Student: How does a nanobody grip a site that mixes clustered acidic side chains with arginines, lysines and tyrosine rings? Covering charged groups costs them their water, so the binder must offer something in return.

The target is phosphoribosyl-ATP pyrophosphatase from Planctomycetota: MSEPQTVLTRLMATIEDRQANPSEKSYTSQLLAGGVAKIGAKITEEAAEVVEAAGEPGDAGREHLVREAADLVYHLLVMLAHRGSNLAEVEAELAHRFGISGLEEKAAR

The starting nanobody is: QLQLVESGGGLVQAGGSMRLSCAASRNVAEDLMGWHRQAPGKQRELVAKIWFDLEDYADSVKGRFTISRDNTKNTVYLQMNSLKVEDTAVYYCAAFNTKTRKTYWGQGTQVTVSS

Tutor: Compare variants, each against the best so far, the working design. All structures and outcomes here are predicted, not measured. Numbering runs sequentially along each chain, and swaps are always in the binder.

Student: Estimate whether Phe52→Met + Asp53→Ser + Thr98→Gln improves, impairs, or maintains binding.

Tutor: It is predicted to impair it greatly. In CDR2, Phe52 rests against target Tyr27 and Tyr74, while Asp53 forms a salt bridge with target Arg18 and hydrogen-bonds to Ser26 and Thr28. Losing both ring and charge may undo that anchor, but the variant has no reliable placement to inspect.

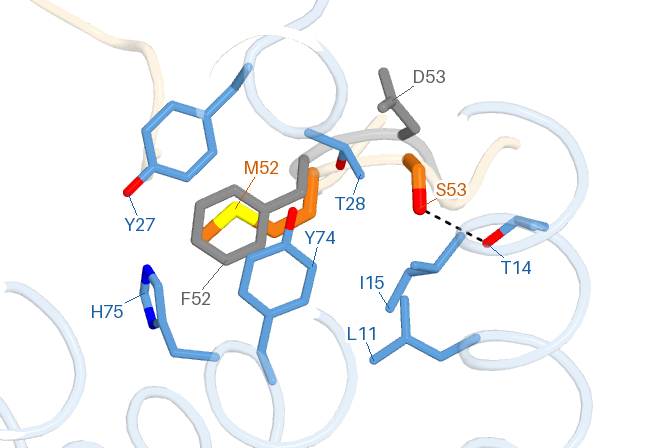
Asp53→Ser and Phe52→Met near target Tyr27, Thr28 and Tyr74, with old side chains gray, new ones orange and target residues blue. Dashes in these pictures mark polar contacts in a single prediction; the text follows the consensus of the predictions, so the two can differ.

Student: What does Leu54→Asp + Glu55→Tyr + Thr98→Gln do to the strength of the complex?

Tutor: It is predicted to weaken it sharply, leaving the new contacts uncertain. Leu54 lies against target Arg10 and Leu11, Glu55 makes a backbone hydrogen bond to Arg10, and Thr98 in CDR3 grazes target Arg67 and Asp71. Aspartate probably suits leucine's greasy spot poorly, though any of these swaps could contribute.

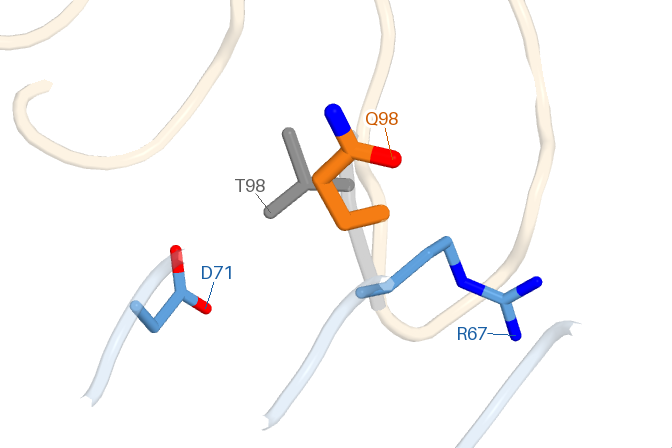
Thr98→Gln, laid onto the earlier pose, beside target Arg67 and Asp71.

Student: Would ordering Ala29→Trp + Asp53→Tyr + Thr98→Gln give me a better binder than I have now?

Tutor: No, a much worse one is expected, with no dependable docking. Ala29 in CDR1 touches target Tyr27, where tryptophan may not fit, and tyrosine cannot replace Asp53's charge pairing with target Arg18.

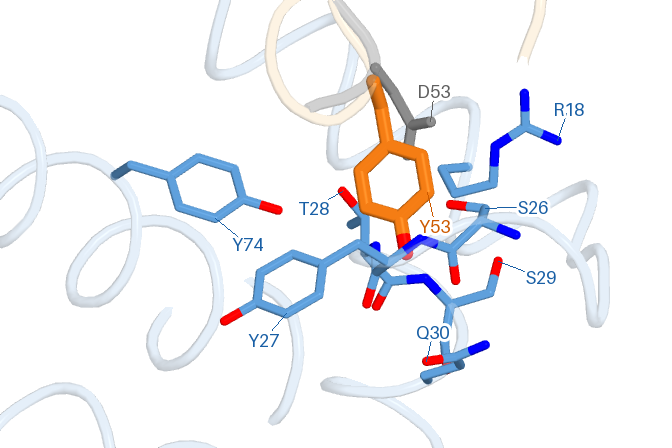
Asp53→Tyr, laid onto the earlier pose, near target Arg18, Ser26 and Thr28.

Student: Does Asp53→Glu + Leu54→Phe + Lys99→Thr improve, impair, or maintain binding?

Tutor: It is expected to impair it severely. Lys99 in CDR3 pairs with target Glu46, Glu49, Glu68 and Asp71, which short, neutral threonine cannot do. The larger CDR2 side chains may also fit badly, but no trustworthy structure emerges to show it.

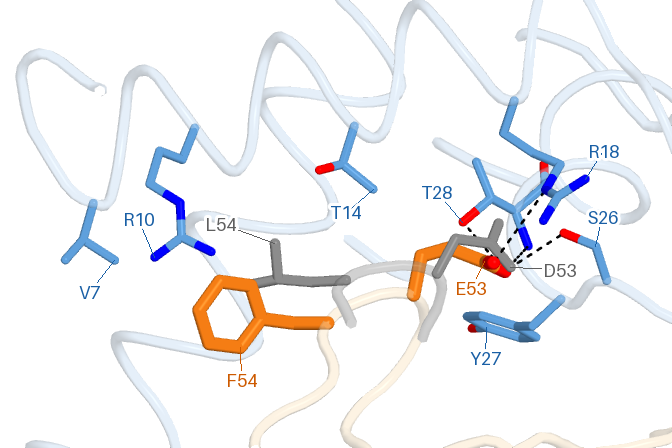
Asp53→Glu and Leu54→Phe near target Arg10, Thr14 and Arg18.

Student: What does Phe52→Arg + Asp53→Glu + Leu54→Tyr do to the complex?

Tutor: Weakens it greatly in the prediction, leaving its arrangement unresolved. Arginine puts a charge where a ring meets two target tyrosines. Glutamate keeps Asp53's charge, but its extra carbon could misalign the hydrogen bonds.

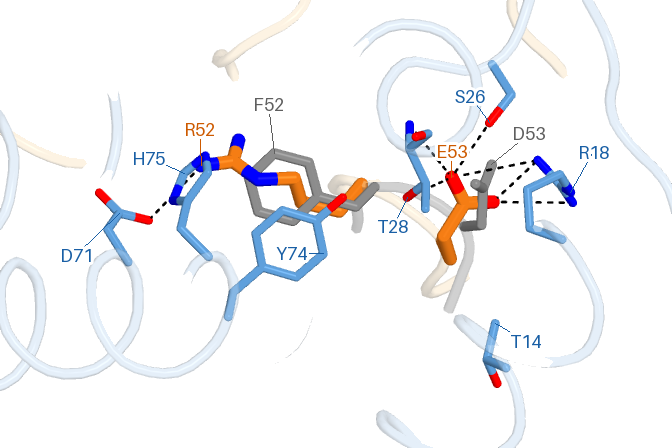
Asp53→Glu and Phe52→Arg near target Arg18, Asp71 and Tyr74.

Student: Would Phe52→Tyr + Glu55→Pro + Arg101→Gly give me a better binder?

Tutor: Yes, a better one is predicted, and it becomes the working design. Tyr52 keeps both ring contacts and adds a hydrogen bond to target Asp71. Pro55 gives up the backbone bond to target Arg10 but may stiffen the loop. Gly101 in CDR3, like the arginine, only skims target Arg67, though without a like charge. No single swap can take the credit.

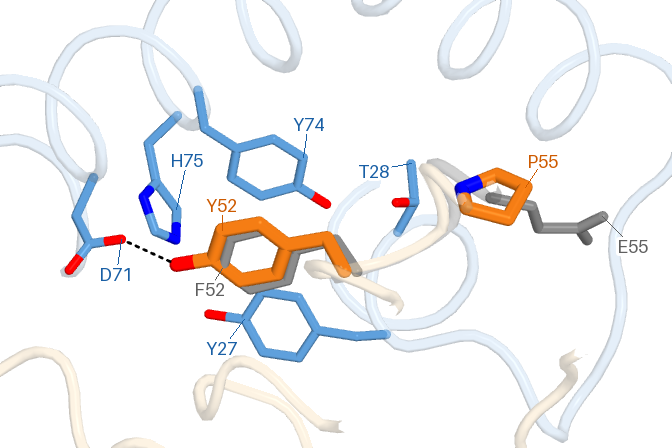
Phe52→Tyr and Glu55→Pro with target Tyr27, Asp71 and Tyr74.

Student: Estimate the effect of Glu30→Leu + Gly101→Gln on binding.

Tutor: Likely impairs it, by the prediction. Leu30 in CDR1 still touches target Tyr27 but loses glutamate's salt bridge to Lys42. That loss may outweigh Gln101's new hydrogen bond to target Arg67 and Trp51's new contact with target Asp71.

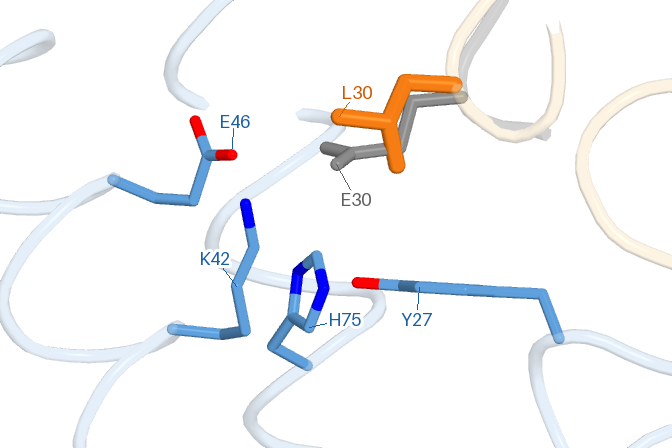
Glu30→Leu near target Tyr27, Lys42 and Glu46.

Student: What does Tyr52→Ile + Phe96→Gln + Lys99→Tyr do to the strength of the complex?

Tutor: Strengthens it, as modelled, so all three carry forward. Tyr99 trades lysine's salt bridges for a hydrogen bond to target Glu52 and lies along Glu49, His64 and Glu68. A neutral ring may be cheaper to bury than a charge, even among acids. Ile52 keeps the contacts with the target tyrosines but loses the Asp71 bond, and Gln96 in CDR3 gives up phenylalanine's contact with target Arg67.

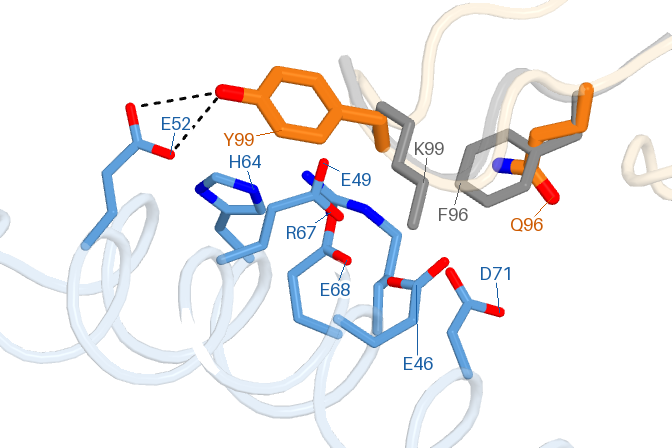
Lys99→Tyr and Phe96→Gln near target Glu49, Glu52, His64 and Arg67.

Student: Would ordering Asp53→Ser + Leu54→His + Tyr99→His get me a better binder?

Tutor: No, a far worse one is predicted, with no settled position on the target. Serine cannot form Asp53's salt bridge, and histidine is more polar than the leucine against target Arg10. At 99, histidine may fall short of target Glu52, though that need not be costly.

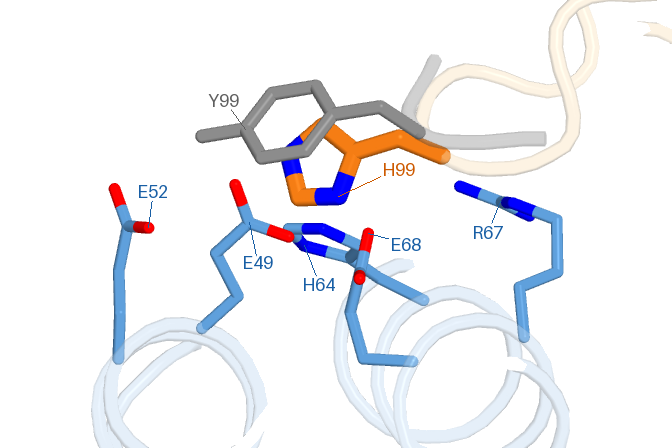
Tyr99→His, laid onto the earlier pose, near target Glu49, Glu52 and His64.

Student: Does Ile52→Phe + Tyr99→Lys improve, impair, or maintain binding?

Tutor: It is expected to impair it. Phe52 touches the same target tyrosines as isoleucine. Lys99 regains its salt bridges but loses the bond to target Glu52 and the packing against Glu49 and His64. This suggests that fit matters more than charge pairing at 99, although the round does not isolate that swap.

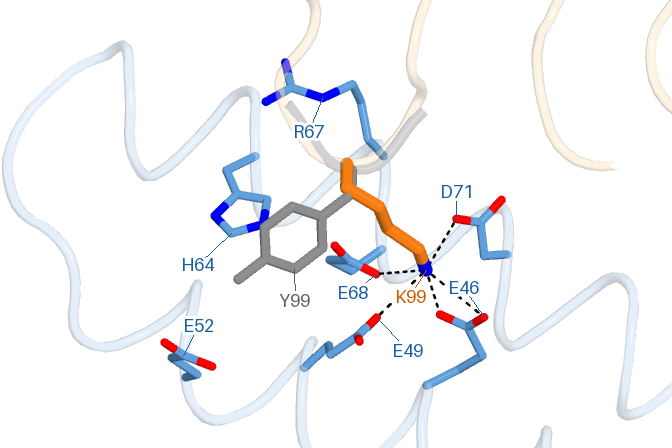
Tyr99→Lys among target Glu46, Glu49, Glu68 and Asp71.

Student: What does Leu54→Asp + Tyr99→Pro + Thr100→Val do to the complex?

Tutor: Weakens it drastically in the prediction, and the new contacts cannot be read. Tyr99 and Thr100 both make backbone hydrogen bonds to target Arg67. Proline removes the aromatic ring and a backbone NH, and may bend that stretch of CDR3, while aspartate again replaces a greasy contact with a charge.

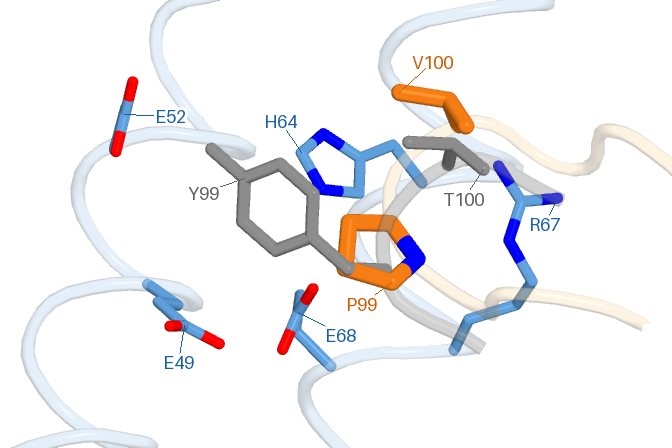
Tyr99→Pro and Thr100→Val near target Glu52, His64 and Arg67.

Student: Would ordering Trp51→Gln + Ile52→Phe give me a better binder?

Tutor: Yes, a better one is predicted, and both swaps join the working design. Trp51 in CDR2 leans on target Leu11 and Tyr74, whereas Gln51 hardly reaches the target. Phe52 now covers Leu11 as well as both tyrosines, and Asp53 nestles against target Arg18, although framework Asp70 loses a salt bridge to target Lys25. A smaller neighbour may let the ring seat better.

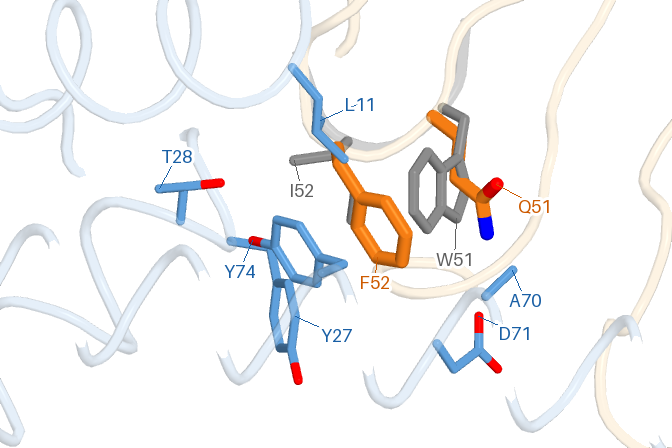
Ile52→Phe and Trp51→Gln near target Leu11, Tyr27 and Tyr74.

Student: Estimate whether Ala29→Ile + Phe52→Ile + Thr98→Gln improves, impairs, or maintains binding.

Tutor: It is predicted to impair it greatly, with no reliable structure. Ile29 may crowd target Tyr27, and Gln98 may forfeit the hydrogen bond that threonine now makes to target Asp71. Isoleucine at 52 is tolerated beside Trp51, but beside Gln51 it may leave too much space unfilled.

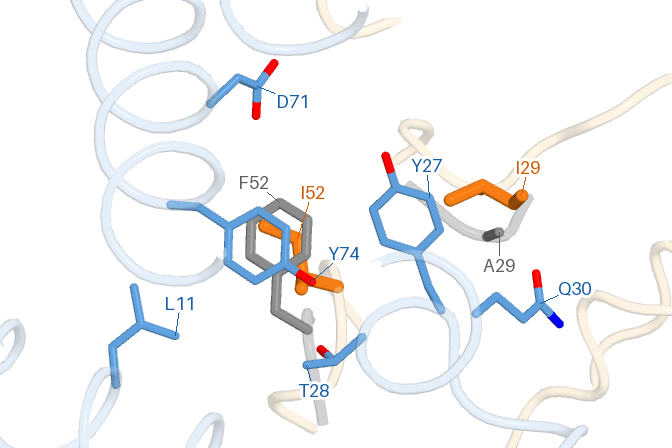
Phe52→Ile and Ala29→Ile near target Leu11, Tyr27 and Tyr74.

Student: What does Phe52→Leu + Thr98→Arg do to the strength of the complex?

Tutor: Weakens it sharply, as computed, leaving the placement in doubt. Leucine may not span target Leu11, Tyr27 and Tyr74 as the flat ring does. Arg98 brings bulk and positive charge beside target Arg67, which the nearby acids may not offset.

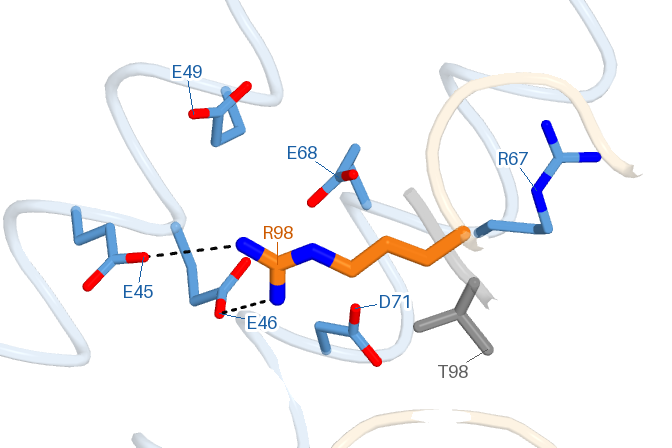
Thr98→Arg near target Arg67, Glu68 and Asp71.

Student: Would Thr98→Gln + Tyr99→His give me a better binder than I have now?

Tutor: No, an equivalent one is expected, so the working design stays. Gln98 loses the bond to target Asp71 but keeps the backbone bond to Arg67 and rests against it. His99 hydrogen-bonds to target Glu68 instead of Glu52. Both swaps seem tolerable here, which suggests that their companions drive the large losses in earlier rounds.

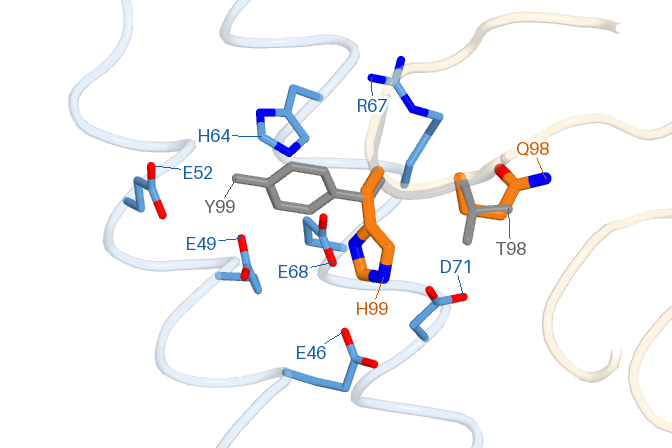
Tyr99→His and Thr98→Gln near target His64, Arg67 and Glu68.

Student: Does Glu30→Asp + Phe52→Ser + Gly101→Gln improve, impair, or maintain binding?

Tutor: Predicted binding falls steeply, with no clear arrangement left. Small, polar serine probably leaves Phe52's hydrophobic patch uncovered, and the shorter Asp30 may struggle to reach target Lys42. Gly101 only brushes target Arg67, so its part is unclear.

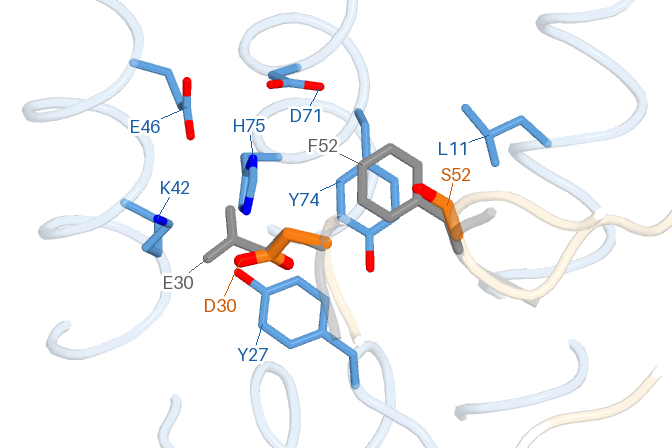
Glu30→Asp and Phe52→Ser, laid onto the earlier pose, near target Tyr27, Lys42 and Tyr74.

Student: What does Tyr99→Lys + Thr100→Arg + Gly101→Arg do to the complex?

Tutor: Weakens it, as modelled. Lys99 again exchanges the ring's contacts for salt bridges. Arg100 loses threonine's backbone bond to target Arg67, and Arg101 sits against that same arginine, where like charges probably repel.

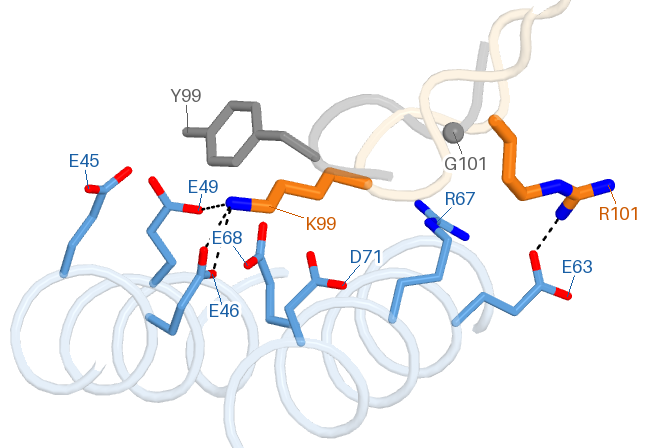
Tyr99→Lys and Gly101→Arg near target Glu49, Arg67 and Glu68.

Student: Which design ranks highest overall?

Tutor: The one carrying Trp51→Gln + Glu55→Pro + Phe96→Gln + Lys99→Tyr + Arg101→Gly, with phenylalanine back at 52. It is predicted to bind far better than the start, and its interface is modelled with confidence.

Its sequence is: QLQLVESGGGLVQAGGSMRLSCAASRNVAEDLMGWHRQAPGKQRELVAKIQFDLPDYADSVKGRFTISRDNTKNTVYLQMNSLKVEDTAVYYCAAQNTYTGKTYWGQGTQVTVSS

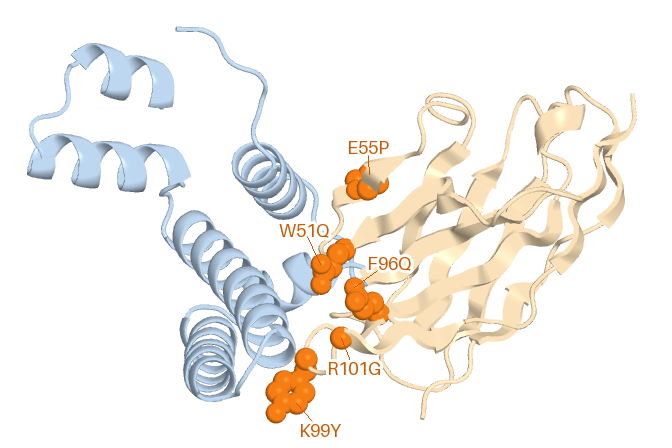
The whole final complex, with the target pale blue, the binder pale orange and the side chains that differ from the start as orange spheres.

Student: So what does this target want from a binder?

Tutor: The predictions favor a CDR2 anchor: phenylalanine at 52 against target Leu11, Tyr27 and Tyr74, with glutamine beside it at 51, aspartate at 53 for target Arg18 and Ser26, and leucine at 54 against target Arg10 and Leu11. In CDR1 they favor a small residue at 29 against target Tyr27, and glutamate at 30 for target Lys42. Framework Asp70, Asn71 and Thr72 meet the target loop at Glu24 and Lys25.

In CDR3 they favor a ring that can hydrogen-bond at 99, tyrosine or perhaps histidine, with backbone bonds from positions 98 to 100 to target Arg67. They disfavor bulk at 29, small or charged residues at 52, replacing Asp53 or Leu54, and adding positive charge to CDR3 merely because the target has acids nearby. Since the swaps come in groups, each preference remains an inference.